# A nanobody interface on ribosomal RNA small subunit methyltransferase D

A valine in a surface loop lies at the centre of the modelled binding site on the target, bacterial ribosomal RNA small subunit methyltransferase D.

Target sequence: MPYYVRIIGGSLRGRRLRVVTEPPELRPIADRAREALFNILRRWEKERLFIDVFAGSGSVGIEALSRGAQQAVFIEKHPRLVRLLKDQLQQLGLAERATVLQADAYRWAQHWTPPKEPVTVFLGPPYADFVRRAVEMRQLIAELQAKLPPDSVLVVQTDSVYPPTELPDADHWEVRRYGRTQLCFWHKTNHAPF

Starting nanobody: EVQLVESGGGLVQPGGSLRLSCAASGSIFIIDSGAWYRQAPGKGRELVAGIFSEDLTAYADSVKGRFTISRDNAKNTLYLQMNSLRPEDTAVYYCAFSIRARGSDPDQLYWGQGTLVTVSS

A model of the two together, with the target as the first chain:
Amino acid sequence: MPYYVRIIGGSLRGRRLRVVTEPPELRPIADRAREALFNILRRWEKERLFIDVFAGSGSVGIEALSRGAQQAVFIEKHPRLVRLLKDQLQQLGLAERATVLQADAYRWAQHWTPPKEPVTVFLGPPYADFVRRAVEMRQLIAELQAKLPPDSVLVVQTDSVYPPTELPDADHWEVRRYGRTQLCFWHKTNHAPF
Amino acid sequence: EVQLVESGGGLVQPGGSLRLSCAASGSIFIIDSGAWYRQAPGKGRELVAGIFSEDLTAYADSVKGRFTISRDNAKNTLYLQMNSLRPEDTAVYYCAFSIRARGSDPDQLYWGQGTLVTVSS
């Protein structure tokens, strides 16, 4: 059964975005947490590349485009979700500012060549991956931390019970909780920008 | 204030079983998410089991098929059933869970103080 969320800010504010909520692990980030995410990212959301990893319905990457991201890349492995996301981007008039890559995020991160300009990256994996794929998840995060250009931002969404001290470079994450959603922010080359 | 009481640890022979409990005392609340960690001496902390929204559970490969996480919201308690225990399961086990307070109260994260599990002959 399809659900809708509203784009909260930017040029598409108030537009309805179709989201997939079945099975439950595909449920999008809550509106409260998505609003808070972009309030915190205010300095890093405009005129940059935004990468929505584990994109699902793409609500985070689409919000970023609405708020002035120059382009967005969506990483999603499931072919049906890729197709639905491409259709949604076309309906919203965003297709020329978006790239949808059908890829496994763990493999994508290993082979990704970053641009020279700062990038904002959002990781929204299934919460279970932090338990059953914990080693691979830490490797993915560390790979991105190593590859990101200076002044880039990495955001990781976890369940609130995930201990941020288990993240690579643990002392340099700023953490915010919004119900059961935990957002962990890491800035390349600055320890406390947030 | 919510306080966590962990119990059920101790000494057990290889192949044995233990059931860890992490009970919250204090105000009435709803457990949203729960997790169990362990830390062996000289090793890093390992997240071994999680229970998330709509009772979605996940297990580390090292314990899958042997450990079962569950919760009982009527008792405000998180459980870890540990079967077929091995010497490498020896560690201090910690619970964590988040609660949703009633009404407009902010959600909070709580951690247990730890309970020792020793698996040896």
């Amino acid at each position: 059964m399809p659900y809708y969320v509203r784009i909260i800010g930017g040029s598409l504010r108030g537009r309805r975005l179709r989201v997939v909520t079945e099975p439950p692990e595909l449920r999008p980030i809550a509106d409260r947490a998505r609003e808070a995410l972009f309030n915190i990212l205010r300095r890093w959301e405009k005129e940059r590349l935004f990468i929505d990893v584990f994109a699902g319905s793409g609500s985070v990457g689409i919000e970023a485009l609405s708020r002035g991201a120059q382009q967005a890349v969506f990483i999603e492995k499931h072919p049906r979700l890729v197709r639905l996301l491409k259709d949604q981007l076309q309906q919203l008039g965003l297709a020329e500012r978006a790239t949808v890559l059908q890829a496994d995020a763990y493999r994508w991160a290993q082979h990704w060549t970053p641009p020279k300009e700062p990038v904002t990256v959002f990781l929204g994996p299934p919460y279970a991956d932090f338990v059953r794929r914990a080693v691979e998840m830490r490797q993915l995060i560390a790979e991105l931390q190593a590859k990101l250009p200076p002044d880039s931002v990495l955001v990781v969404q976890t369940d609130s019970v995930y201990p941020p001290t288990e993240l690579p470079d643990a002392d340099h994450w700023e953490v915010r909780r919004y119900g059961r959603t935990q957002l962990c922010f890491w800035h390349k080359t600055n320890h406390a920008p947030f | 204030e919510v306080q966590l009481v962990e119990s059920g640890g101790g000494l057990v022979q290889p192949g044995g079983s233990l059931r860890l409990s992490c009970a919250a005392s204090g105000s009435i609340f709803i457990i949203d998410s729960g997790a169990w960690y362990r830390q062996a001496p000289g090793k890093g902390r390992e997240l071994v089991a999680g229970i998330f929204s709509e009772d979605l559970t996940a297990y580390a490969d090292s314990v899958k098929g042997r450990f079962t996480i569950s919760r009982d919201n009527a008792k405000n308690t998180l459980y870890l059933q540990m079967n077929s225990l091995r010497p490498e399961d020896t560690a201090v086990y910690y619970c964590a869970f988040s609660i949703r307070a009633r009404g407009s109260d902010p959600d909070q994260l709580y951690w247990g103080q730890g309970t020792l599990v020793t698996v040896s002959s």

This valine, V161, is surrounded by the nanobody's S33 and A35 in CDR1, Y37 in the framework and L109 in CDR3. CDR2 reaches from target Y127 and V131 towards R27 and R180. Numbering is sequential along each chain and follows no antibody scheme.

All structures are computed, and each edit's effect is inferred from a model's assessment of the interface rather than measured. Each round modifies the parent sequence, meaning the best design so far. Edited residues belong to the nanobody, and the residues they touch belong to the target.

## Around the valine loop

Round 1 combines Y59V in CDR2 with Q108V and L109F in CDR3. Y59 grazes V131 and R132, Q108 grazes R177, and L109 rests against V161. Predicted binding is much weaker. No reliable pose emerges, so contacts cannot explain the loss.

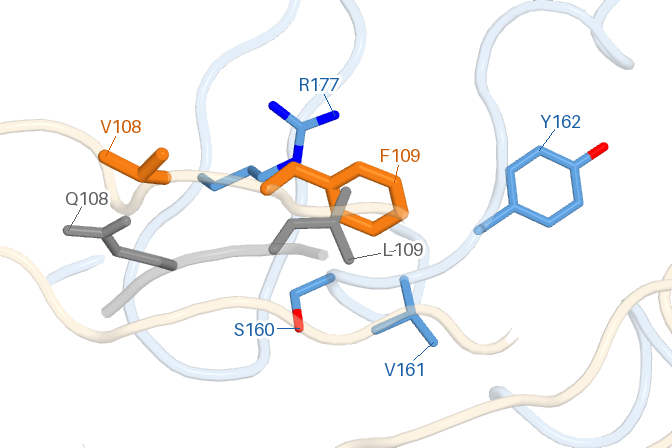
L109F and Q108V near target S160, V161 and R177, with old side chains gray, new ones orange and target residues blue. Throughout, dashed lines are the polar contacts of just the one model drawn; a bond that most other predictions lack is treated as absent in the text.

In round 2, S33R replaces a serine that hydrogen-bonds to D159 and touches V161, while D107L changes a CDR3 residue that contacts G179 and has a backbone hydrogen bond to R177. The pair is predicted to impair binding severely. The nanobody's placement becomes uncertain, perhaps because arginine crowds the valine loop.

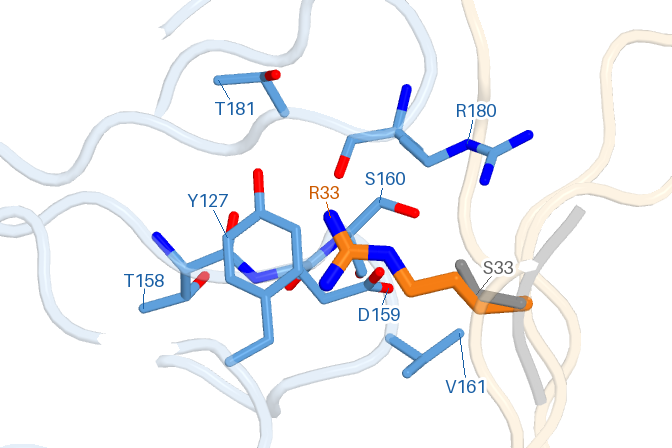
S33R overlaid on the parent pose, near target D159, V161 and R180.

Round 3 changes the same serine with S33T and adds F52Q, at a CDR2 ring lying against Y127, V131 and D159. The modelled interface deteriorates sharply, leaving no dependable pose. Either threonine's branching or the missing aromatic surface could be responsible.

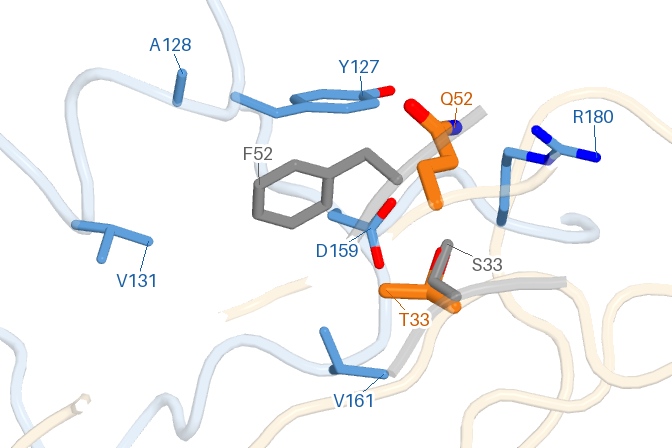
F52Q and S33T overlaid on the parent pose, near target Y127, V131 and D159.

Round 4 introduces S98H, D107R and L109Y in CDR3, where the original residues engage S160, the R177 to G179 segment and V161, respectively. Predicted binding is essentially unchanged, and the parent sequence stays. H98 meets G179 and R180, while Y109 lies along S160, R177 and G179, hydrogen-bonding to the glycine's backbone. These gains may offset the losses: R107 has no steady partner, and nanobody Y37 gives up its hydrogen bond to V161.

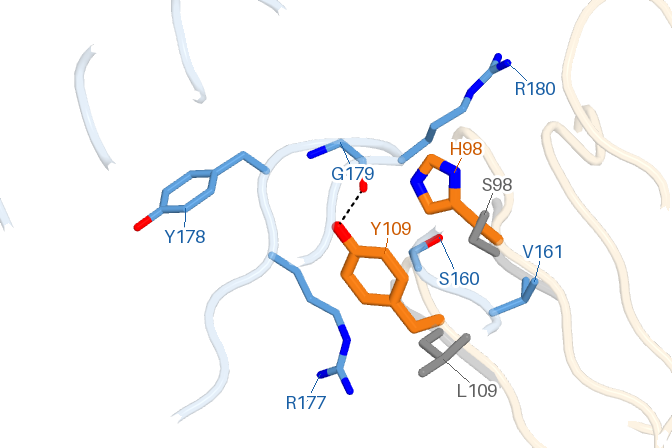
L109Y and S98H beside target S160, R177, G179 and R180.

Round 5 applies S33N and S98L to the serines that hydrogen-bond to D159 and S160. These edits are predicted to weaken binding greatly. Without a trustworthy pose, disruption of those bonds is only a plausible cause.

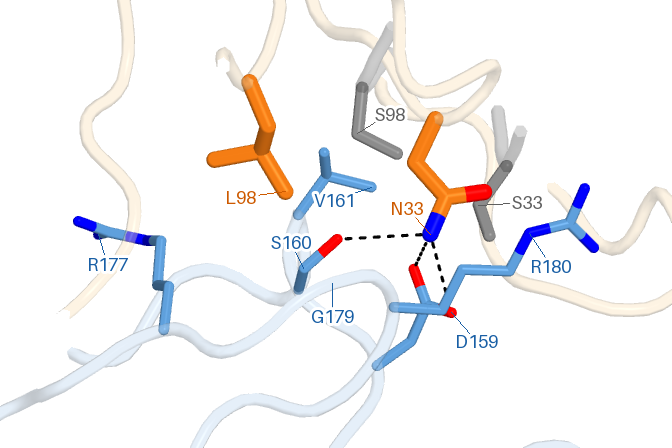
S33N and S98L near target D159, S160 and V161.

## The arginine flank

Round 6 pairs D32E, at a CDR1 residue that only brushes R180, with S53D, at a CDR2 residue resting on that arginine. The modelled interface improves, and this variant becomes the parent sequence. D53 forms a salt bridge with R180 and touches P24, while E32 remains marginal. Elsewhere, nanobody L109 gains contact with S160, and nanobody R100 no longer sits near the like-charged R180. Better charge complementarity is the likely reason, although neither edit is tested alone.

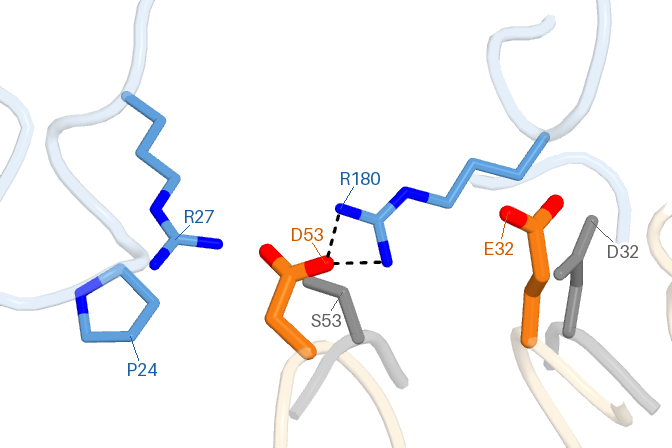
S53D and D32E beside target P24, R27 and R180.

In round 7, D53N alters the salt-bridging aspartate, L56F replaces a CDR2 leucine touching E25, and L109S shortens a side chain contacting S160, V161 and R177. Predicted binding is weaker. N53 hydrogen-bonds to R180, F56 meets A128, and S109 hydrogen-bonds to S160. These contacts probably fail to repay the lost charge pairing and nonpolar packing.

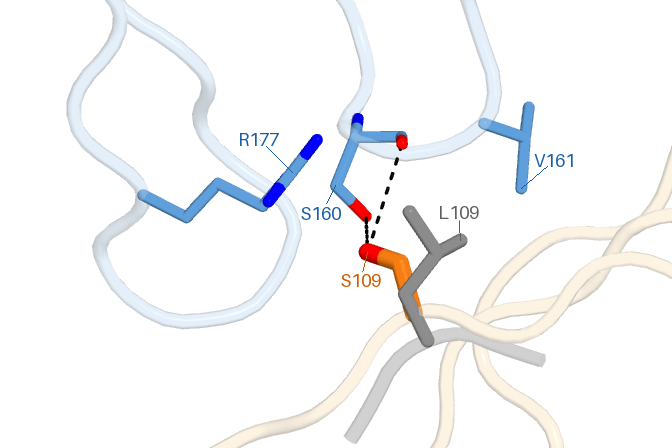
L109S near target S160, V161 and R177.

Round 8 makes D53E, L56E and D107S, where D53 contacts P24 and R180, L56 touches E25, and D107 touches G179. Together they are predicted to strengthen binding, and all are carried forward. E53 forms a salt bridge with R27 while still touching R180, S107 hydrogen-bonds to the G179 backbone, and nanobody E32 settles against G179 and R180. This fuller engagement of the flank seems to outweigh placing E56 near the similarly negative E25.

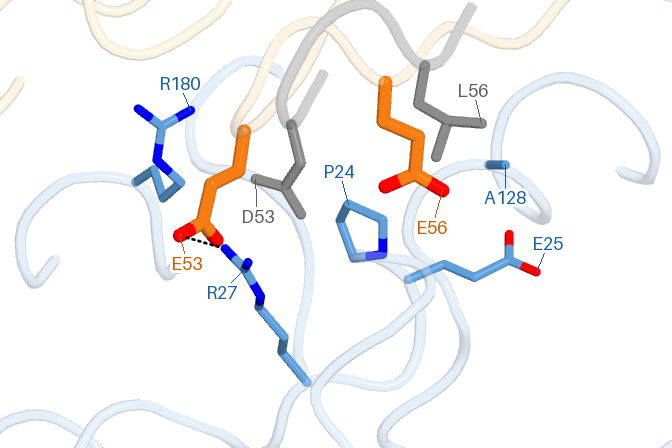
D53E and L56E beside target E25, R27 and R180.

## Where the loop meets its neighbours

Round 9 combines A35Y, E56K and S98K. A35 touches V161, E56 lies near E25, and S98 contacts V161 and hydrogen-bonds to S160. The modelled interface deteriorates greatly, and no credible pose remains. Lysine should complement E25, so the likelier problem is tyrosine or lysine entering the space beside V161.

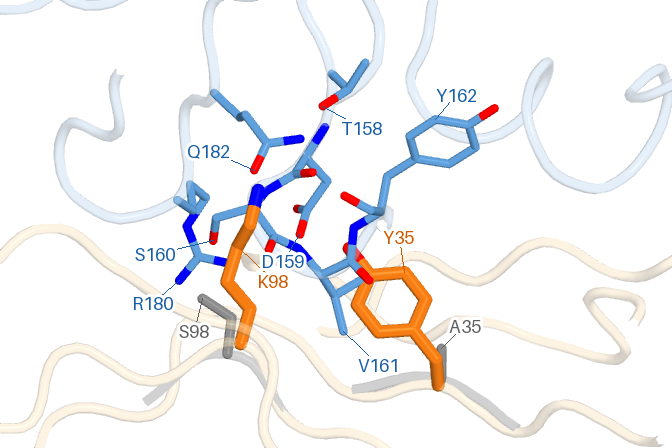
S98K and A35Y overlaid on the parent pose, near target S160, V161 and Y162.

In round 10, S33N and A35S change neighbours of V161, of which S33 also hydrogen-bonds to D159 and R180, and S107P replaces the serine bonded to G179. Predicted binding is far weaker, with the pose unresolved. Proline may constrain CDR3, but S33N, shared with round 5, is also suspect.

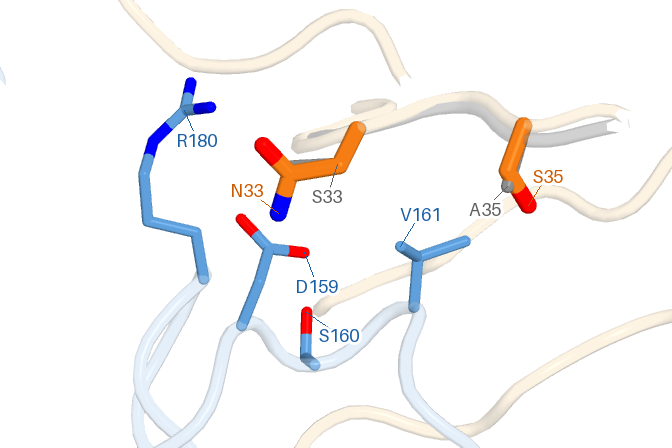
S33N and A35S overlaid on the parent pose, near target D159, V161 and R180.

Round 11 restores starting residues through E32D and S107D. In the parent sequence, E32 touches G179 and holds R180 by a salt bridge and a backbone hydrogen bond, while S107 bonds to G179. The reversions are predicted to impair binding heavily. No pose is secure, but the result suggests that the current arrangement needs glutamate's reach, serine's hydroxyl, or both.

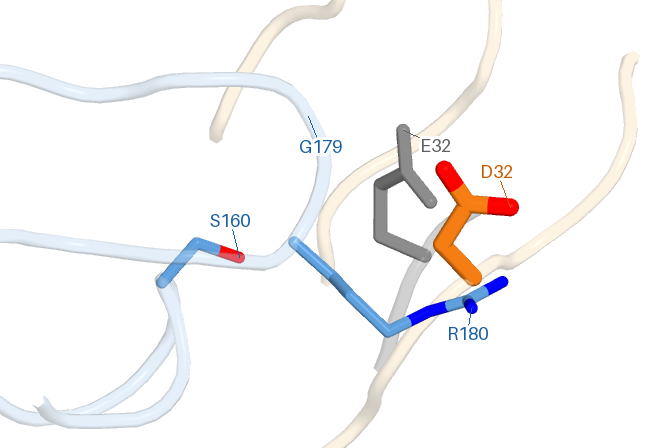
E32D near target S160, G179 and R180.

Round 12 joins F52L, at the ring contacting Y127, V131 and D159, with R102P, at a CDR3 residue lacking a consistent partner. Predicted binding weakens sharply, and the nanobody cannot be placed reliably. Leucine may substitute poorly for a flat ring, or proline may distort CDR3.

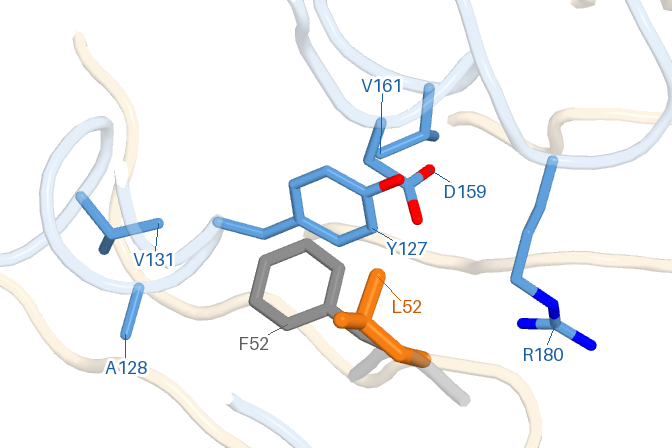
F52L overlaid on the parent pose, near target Y127, V131 and D159.

Round 13 makes G34I, at a CDR1 glycine skimming V161, and S98Y, at the serine contacting S160 and V161. They are predicted to weaken binding greatly, leaving no convincing pose. Crowding is possible, although histidine at position 98 is accommodated in round 4, so size there is not a complete explanation.

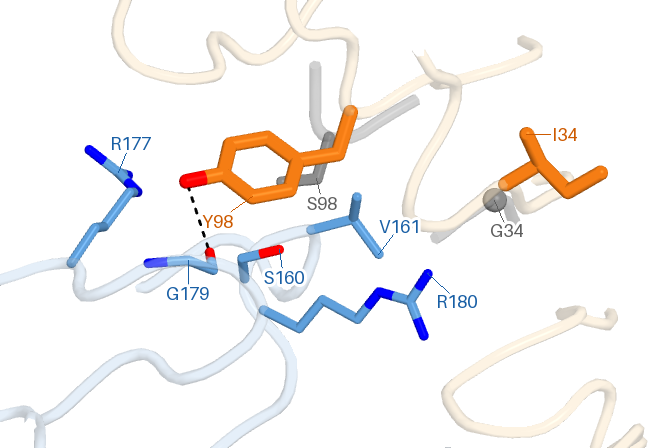
S98Y and G34I near target S160, V161 and R180.

In round 14, E32N and E54G neutralize residues that form salt bridges with R180 and R27, respectively. The modelled interface deteriorates severely. N32 keeps the packing and backbone hydrogen bond but loses the salt bridge, G54 makes no lasting contact, and nanobody S33 loses its bond to R180. Since the packing at position 32 survives, lost charge pairing at either position is the likely cause.

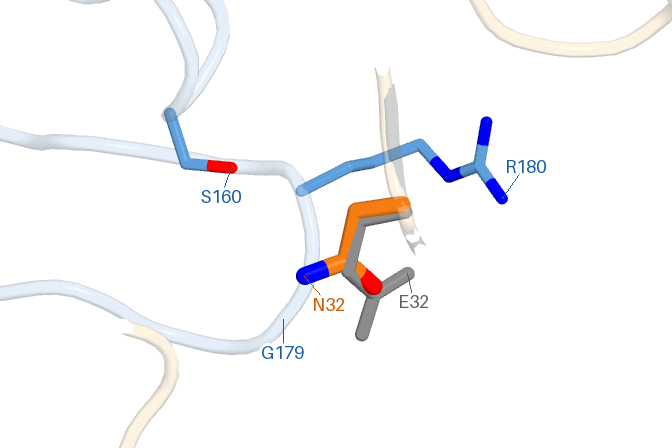
E32N beside target S160, G179 and R180.

## The helical edge and the core

Round 15 introduces Y59D and A96G. Y59 lies at the fringe of V131 and R132, and A96, in CDR3, scarcely reaches V161. The edits are predicted to improve binding, and both enter the parent sequence. The new residues are just as peripheral, so contacts do not explain the gain. Longer-range attraction between D59 and target R132 is one possibility.

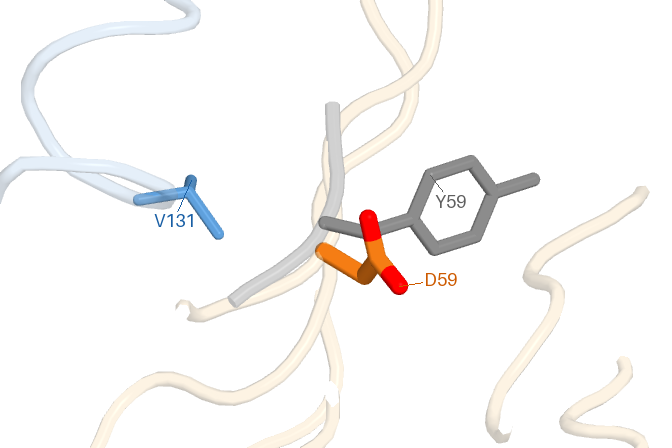
Y59D near target V131.

Round 16 combines S33G, at the serine engaging D159 and V161, with F52Y, at the ring against Y127 and D159. Predicted binding is much weaker. Y52 keeps the ring's contacts, but G33 loses the D159 hydrogen bond and hardly meets V161. Nanobody E32 also loses its R180 salt bridge, S98 its contact with V161, and L109 its contact with P163. This suggests that S33 helps seat the interface, though tyrosine's hydroxyl may contribute to the loss.

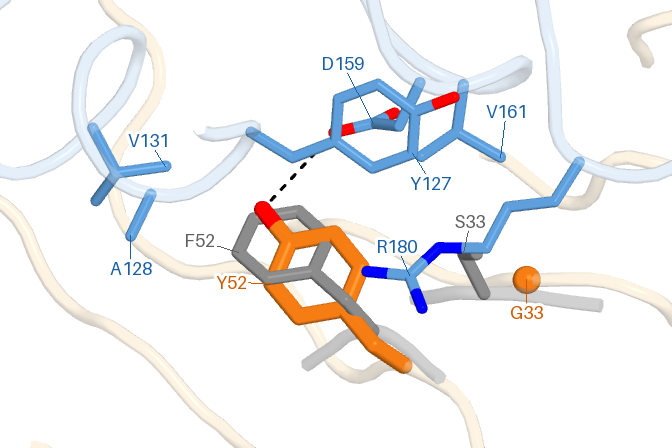
F52Y and S33G beside target Y127, D159 and V161.

## The whole interface

The best design comes from round 15 and carries D32E, S53E, L56E, Y59D, A96G and D107S relative to the start. Its interface is modelled with confidence, and its predicted binding is far stronger than the starting nanobody's.

Final sequence: EVQLVESGGGLVQPGGSLRLSCAASGSIFIIESGAWYRQAPGKGRELVAGIFEEDETADADSVKGRFTISRDNAKNTLYLQMNSLRPEDTAVYYCGFSIRARGSDPSQLYWGQGTLVTVSS

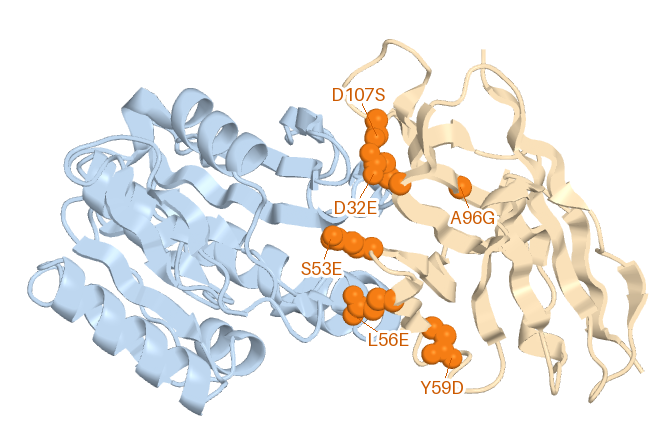
The final complex, with the target pale blue, the nanobody pale orange and side chains that differ from the start as orange spheres.

The predictions favor a close-fitting core around target V161, with small residues at nanobody positions 33, 35 and 98, including serines that hydrogen-bond to target D159 and S160. Nanobody Y37, L109 and W111 provide nonpolar surface for target V161 and P163, while L47, F52 and A58 cover the helix bearing Y127 and V131.

Beside this core, they favor acidic side chains at positions 32, 53 and 54, facing target R180 and R27, and a serine at 107 that reaches the G179 backbone. Nanobody R45 and D105, never edited, add salt bridges to target E166 and R32.

They disfavor variants that replace S33 or F52, enlarge G34 or A35, or neutralize the acids facing the arginines. Because every round combines edits, these preferences are better supported as a pattern than as rules for single positions.